# Swapping side chains on a minibinder for a YwpF-like protein

The target was a YwpF-like protein from Bacillaceae: MKTFKLVGLSVIDDERQRQDIPFIDGLIINKEDGQNRWLVEAYLDDEYEPVFASLQQQPEFQLQVTITNPGNDPANMLVAVRSITKMNGHISVLMEGLMIPRRTRLAEIVLEGLVEKGLQGEALLQAFRQQFRQQMEKQQNAKAPREAKR

The starting design was a 70-residue minibinder: MTIREFLEKVFPRLDDDEAQYELQQFLEQVDDEEISPESYRKLLRELADISGEILEAFFEIAEEVFEAAQ

Co-folded model of the target and the binder:
Amino acid sequence: MKTFKLVGLSVIDDERQRQDIPFIDGLIINKEDGQNRWLVEAYLDDEYEPVFASLQQQPEFQLQVTITNPGNDPANMLVAVRSITKMNGHISVLMEGLMIPRRTRLAEIVLEGLVEKGLQGEALLQAFRQQFRQQMEKQQNAKAPREAKR
Amino acid sequence: MTIREFLEKVFPRLDDDEAQYELQQFLEQVDDEEISPESYRKLLRELADISGEILEAFFEIAEEVFEAAQ
Repeated sequence: MKTFKLVGLSVIDDERQRQDIPFIDGLIINKEDGQNRWLVEAYLDDEYEPVFASLQQQPEFQLQVTITNPGNDPANMLVAVRSITKMNGHISVLMEGLMIPRRTRLAEIVLEGLVEKGLQGEALLQAFRQQFRQQMEKQQNAKAPREAKR
Repeated sequence: MTIREFLEKVFPRLDDDEAQYELQQFLEQVDDEEISPESYRKLLRELADISGEILEAFFEIAEEVFEAAQ
């Protein structure tokens, strides 16, 4: 089992945009069990309890975690909420799941956005190739943090 | 509840003799005080460095002992 410091946390709902989650402390744990299973523990102000209680109703959701250094690119995971534990004004949220390939997730986000815009057929394919390439280049330049302060 | 009382609940959840031995060694060093948010965080970090099986059992007991948030 190998433990890393959690330095960034965002949740992605099925139909929602990325929500950055402020947290006080956290751990990310590779179980090293040959099954690619990981644990994420986040220690948060209890105002975020409704967010995770809602996510607990889903069999799985996407999580972005930044590991060790704030400058590292986020890693993408597919997780479920395992438990939410109350701790006097705070909560400890335990999530368990799998690390997913970053390239695959990026492709899905681009496709979903284009489909929501109503693109189909050849127009969808051309826009996908162009925007996927642009997103891959943007990823090299770190996140566009236009704020994210939501 | 004290840290020792909490960790004693973890002991029966361990199936592995190595994990039981590691937890026993840890118990000999732990300060026996009331569990607080700060001491819970310290326990998590220390146990994460010892054994994954202890940490799994720790989370299971925490889920049972502390009030779930829904």

All the structures and binding outcomes here were computed, and none was measured.

1. In the Y40R and A69Q variant, predicted recognition of the target was far poorer than in the starting design. Binder Y40 had rested against target M87, while binder A69 had touched target E49, I84 and K86 and shared a backbone hydrogen bond with I84. The variant could not be placed reliably on the target, and neither swap could be blamed alone. Both were dropped.

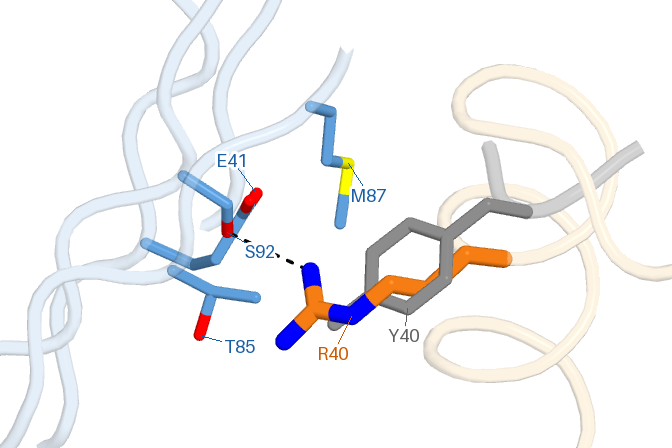
Binder Y40R near target E41, T85, M87 and S92, with the old side chain in gray, the new one in orange and target residues in blue. Only one of the repeated predictions is pictured each time, with dashes for its possible hydrogen bonds; only those that persist from model to model count as bonds in the text.

2. With E63R, binding was predicted to improve. Binder E63, on helix 4, had formed a salt bridge with target R82, whereas the arginine only grazed target S83 and T85. Binder E60 took up a bridge to R82 and binder P37 met target M87, but some packing elsewhere was lost, so the contacts gave no single reason for the gain. This became the best design so far.

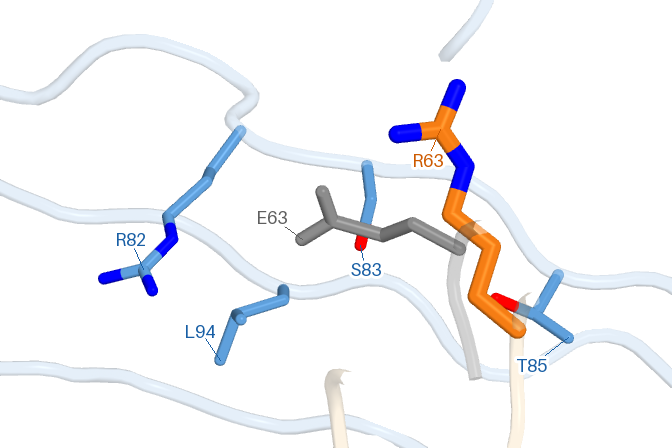
Binder E63R beside target R82, S83, T85 and L94.

3. Against the best design so far, F59R was predicted to make a poorer binder. Binder F59, on helix 4, had lain against target I29, E41 and L94. The arginine still touched L94 and hydrogen-bonded to target S83 and S92, but the binder shifted and lost contacts with target T3, I29 and M87. New polar bonds apparently could not replace a ring on this largely greasy patch, and F59 stayed.

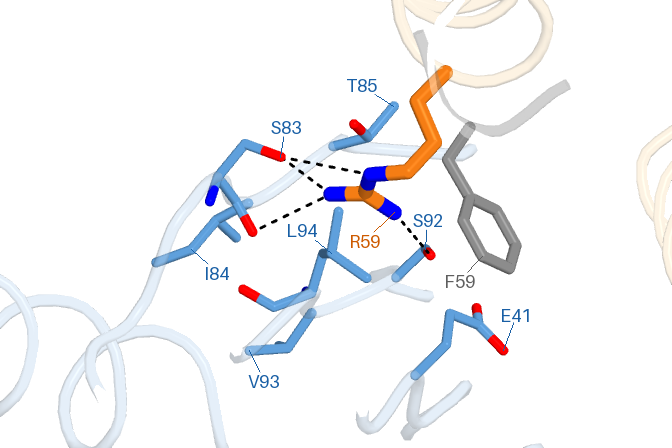
Binder F59R among target E41, S83, S92 and L94.

4. With E53Y and R63K in place, the modelled binder appeared roughly to match the best design so far. Binder position 53 only brushed target M1 with either side chain. The lysine at 63 hydrogen-bonded to the backbone of target I84 and preserved the positive charge, which may have made it a fair substitute for arginine. Neither swap was kept.

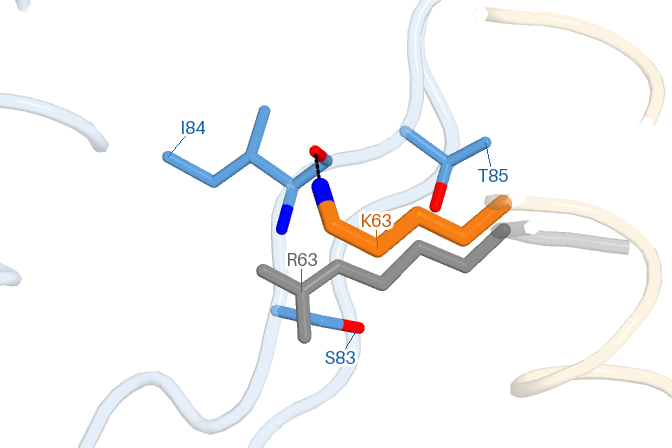
Binder R63K beside target S83, I84 and T85.

5. With F59K, the predicted complex seemed far more loosely bound. The ring that had covered target I29, E41 and L94 was gone, and no dependable binding position emerged. Lysine might have been expected to pair with E41, but this result, like the arginine before it, suggested that nonpolar packing mattered more here. The swap was discarded.

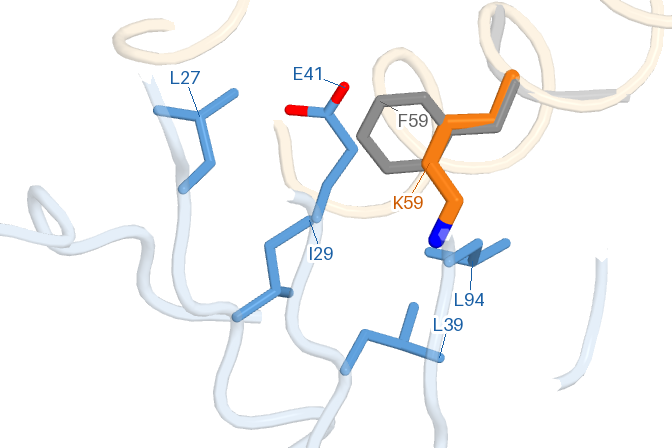
Binder F59K, laid onto the earlier design's pose, with target L27, I29, L39, E41 and L94.

6. Once A62F and Q70N were introduced, predicted binding became far weaker. Binder A62 had sat just within reach of target T85 and M87, and binder Q70 had leaned on target K86 and hydrogen-bonded to its backbone. A large ring may have crowded the first site, or the shorter amide may have fallen short at the second, but the variant's placement was too uncertain to tell. Both swaps were dropped.

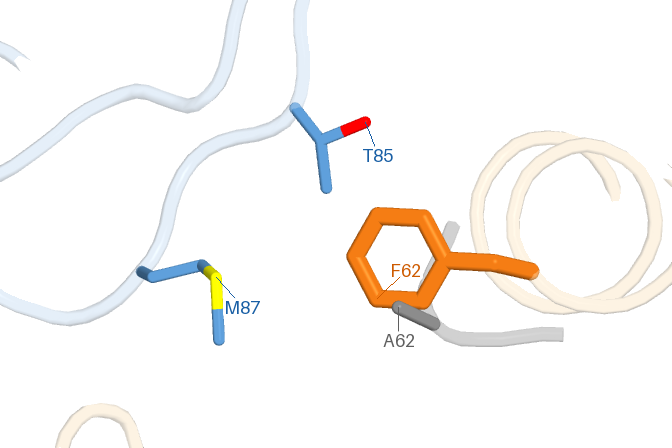
Binder A62F beside target T85 and M87.

7. In the P37M and E60W variant, computed recognition of the target was much poorer than in the best design so far. The swaps removed a proline that had touched target M87 and a glutamate that had paired with target R82. Both replacements were bulkier, but without a trustworthy model of the complex the cause remained open. Neither was carried forward.

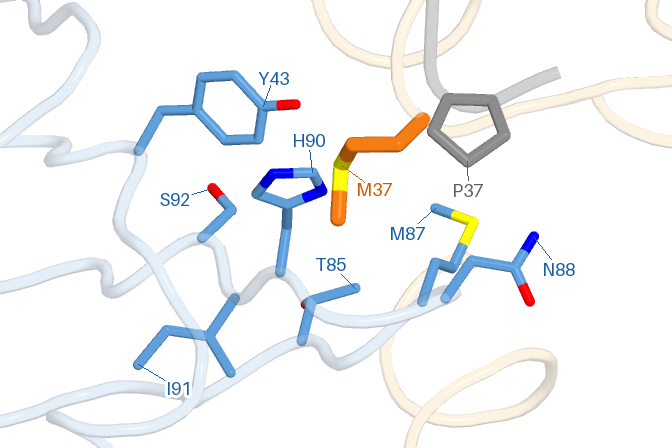
Binder P37M near target Y43, T85, M87 and N88.

8. Making I35L and A48K was expected to improve binding. Binder position 35, in a loop, had no lasting contact with the target before or after. Binder A48, on helix 3, had made a backbone hydrogen bond to target T3, which the lysine merely skimmed. These contacts did not explain the gain, but the variant became the best design so far, with both swaps kept.

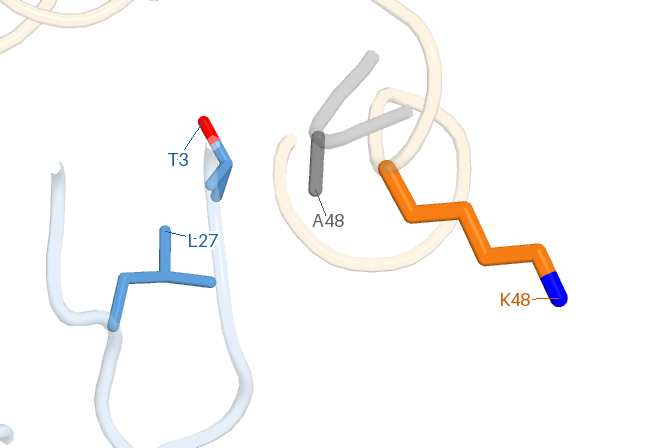
Binder A48K beside target T3 and L27.

9. Against the best design so far, Q20K and G52V were predicted to give a better binder. Binder position 20, on helix 2, made no consistent contact in either form. Binder G52 had hardly reached target M1, T3 and I29, while the valine settled against target I29 and K31. Its branched nonpolar side chain plausibly filled space that glycine left empty, although it was never tested alone. Both swaps were kept, despite some lost packing elsewhere on target M1 and T3.

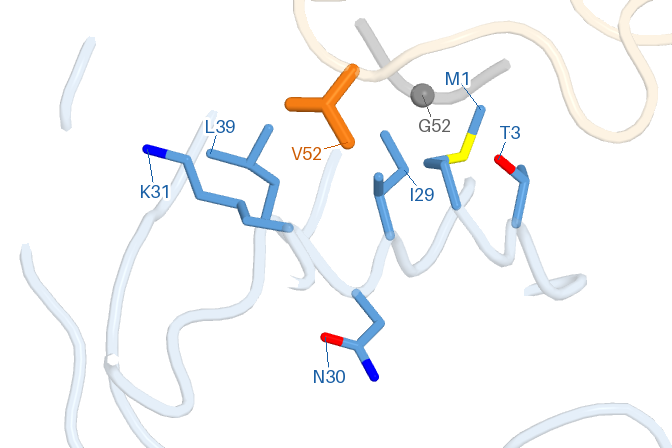
Binder G52V among target M1, T3, I29 and K31.

10. With R63E and F66K, the modelled complex seemed much more loosely bound. Binder position 63, back to its original glutamate, moved from target T85 to S83. Binder F66 had lain on target M87, whereas the lysine touched T85, and binder F59 lost its contact with target I29. Undoing an earlier gain and taking an aromatic ring off a methionine could both have contributed. Neither swap was retained.

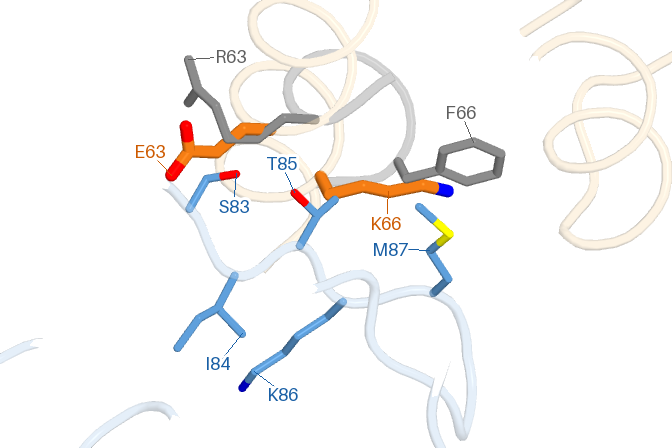
Binder F66K and R63E along target S83, I84, T85, K86 and M87.

11. Once R41N was introduced, the design became a weaker binder in the prediction. Binder R41, on helix 3, had formed salt bridges with target D25 and E41 and rested against target Y43. The short, neutral asparagine kept only the Y43 contact. This swap came alone, so it pointed to the value of a long, positive side chain at that acidic spot, and R41 stayed.

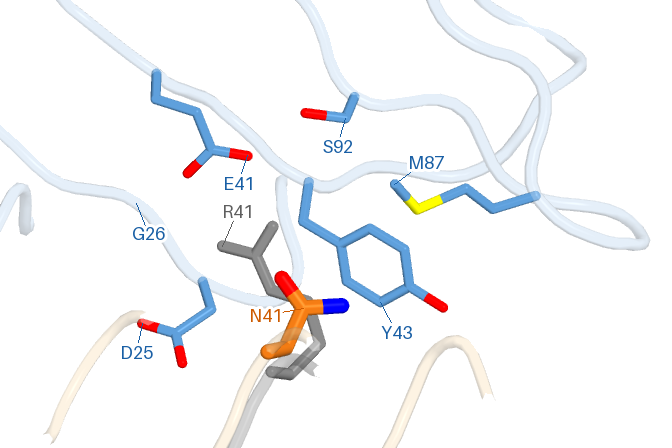
Binder R41N facing target D25, E41 and Y43.

12. In the F59E variant, predicted recognition fell far below that of the best design so far. The glutamate hydrogen-bonded to target S92, but it gave up the ring's packing on target I29 and L94 and put a negative charge beside target E41. Repulsion probably added to the cost, though charges of both signs had now fared badly here, making lost hydrophobic packing the likely common cause. F59 was kept.

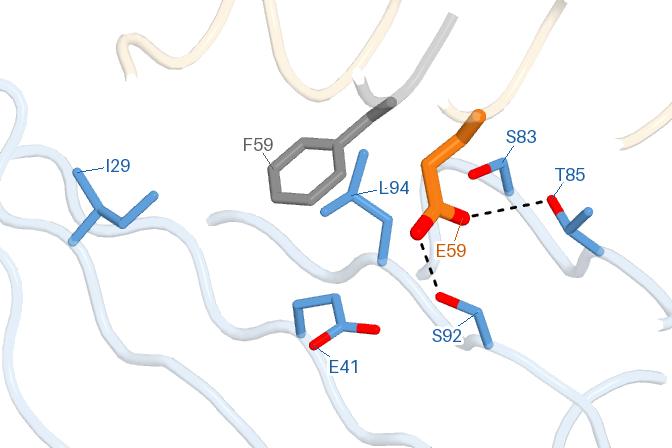
Binder F59E among target I29, E41, S92 and L94.

13. With I50F, binding to the target was predicted to improve. Binder I50, in the loop between helices 3 and 4, had made no stable contact, while F50 formed a backbone hydrogen bond to target K2. Binder K48 also gained a backbone hydrogen bond to K2 and contact with target L27, and binder F66 reached target T85. The ring may have helped indirectly, by changing how the loop sat. This became the best design so far.

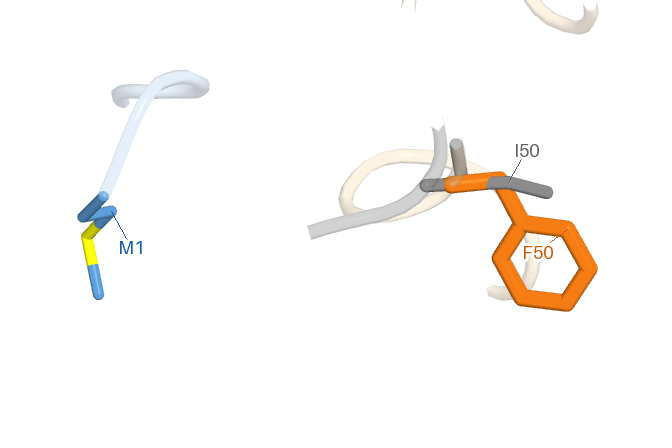
Binder I50F near target M1.

14. With E60K in place, the computed binding appeared about level with that of the best design so far. Binder E60 had paired with target R82, whereas the lysine found no regular partner. Binder E56 lost its own bridge to R82, and binder R63 gained contact with target S83. The salt bridges to R82 therefore looked dispensable in this setting, but the swap was not adopted.

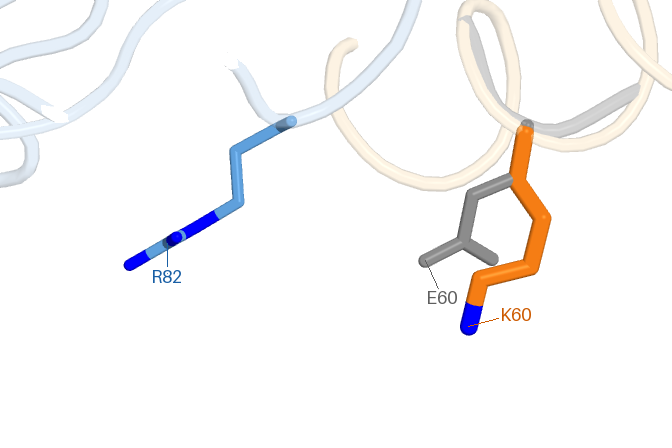
Binder E60K beside target R82.

15. Against the best design so far, A62L and E67L were predicted to leave a far poorer binder. Binder A62 had only grazed target T85, and the leucine reached target M87. At binder position 67, a faint contact with target I84 disappeared. The contacts did not account for so large a drop, although both variants that enlarged A62 had done badly, each alongside another swap. The pair was dropped.

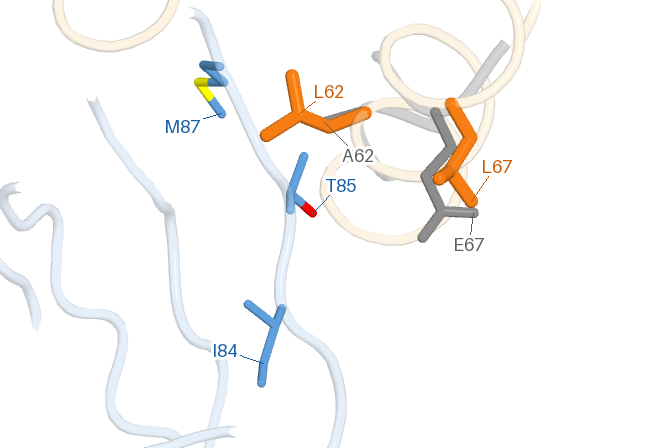
Binder A62L and E67L near target I84, T85 and M87.

16. With F50D and F66S, the predicted complex seemed far looser. The backbone hydrogen bonds from binder positions 48 and 50 to target K2 vanished, and the aspartate scarcely reached target M1. The serine hydrogen-bonded to the backbone of target K86 but gave up the ring's packing on target T85 and M87. Trading either aromatic residue for a small polar one could have caused the loss, and both phenylalanines stayed.

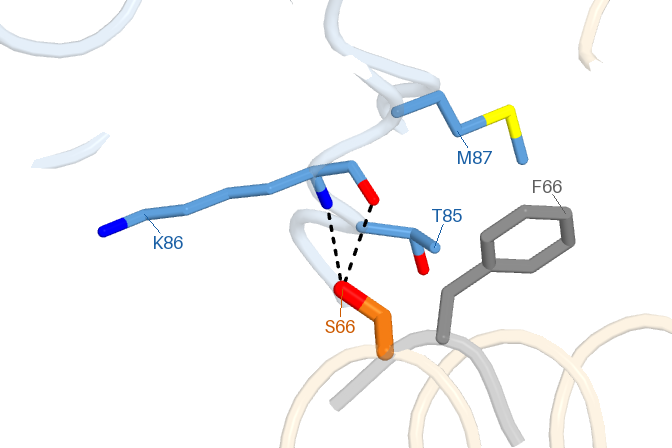
Binder F66S beside target T85, K86 and M87.

17. Once R41F and S51Q were introduced, modelled binding became far weaker. The ring at binder position 41 spread over target D25, G26, L27, E41, Y43 and S92, but could not make the arginine's salt bridges. Binder position 51 lost a light touch on target K2, and binder K48 lost its backbone hydrogen bonds to target K2 and T3. As with R41N, the missing charge was a likely cause, though S51Q may have shared the blame. Neither swap was kept.

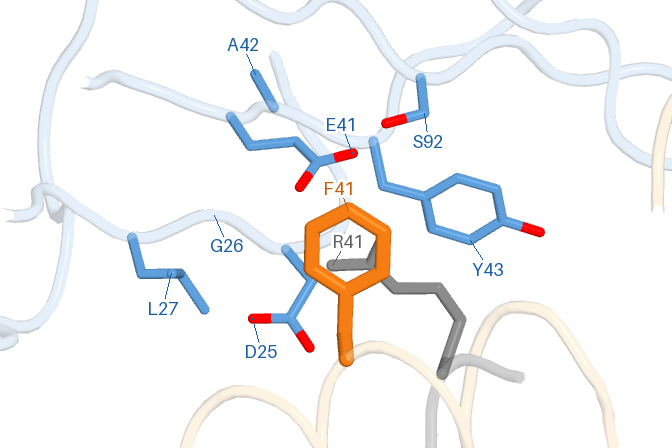
Binder R41F among target D25, G26, L27, E41, Y43 and S92.

The best design overall carried Q20K, I35L, A48K, I50F, G52V and E63R. It was predicted to bind far better than the starting design, with a confidently modelled interface.

Its sequence was: MTIREFLEKVFPRLDDDEAKYELQQFLEQVDDEELSPESYRKLLRELKDFSVEILEAFFEIAREVFEAAQ

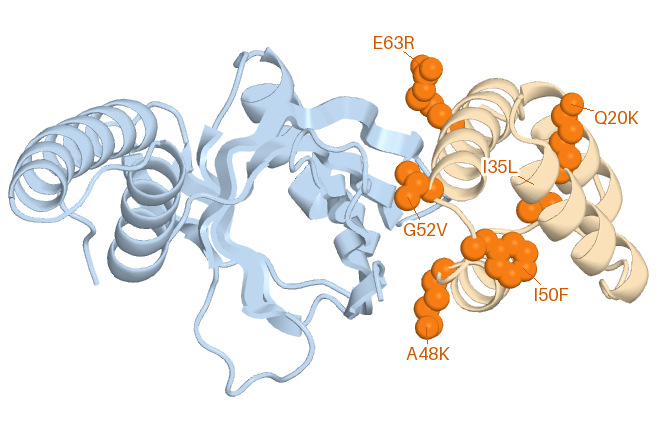
The final complex, with the target in pale blue, the binder in pale orange and side chains that differ from the start as orange spheres.

For this target, the predictions most clearly favored an aromatic ring at binder position 59, over target I29 and L94, and an arginine at binder position 41, paired with target D25 and E41. Single swaps also supported phenylalanine at binder loop position 50 and arginine over glutamate at 63, where lysine seemed tolerable too. Paired swaps gave softer support for valine at binder position 52, against target K31, and for keeping binder P37, Y40 and F66 around target M87, with a small residue at binder position 62.

The predictions disfavored either charge at binder position 59, losing the charge at 41 and, less certainly, bulk at 62 or polar replacements at 50 and 66. Salt bridges varied in worth: those to target D25 and E41 appeared to matter, while those to target R82 could go at little predicted cost. Wherever a new hydrogen bond came in exchange for an aromatic ring's packing, predicted binding was worse.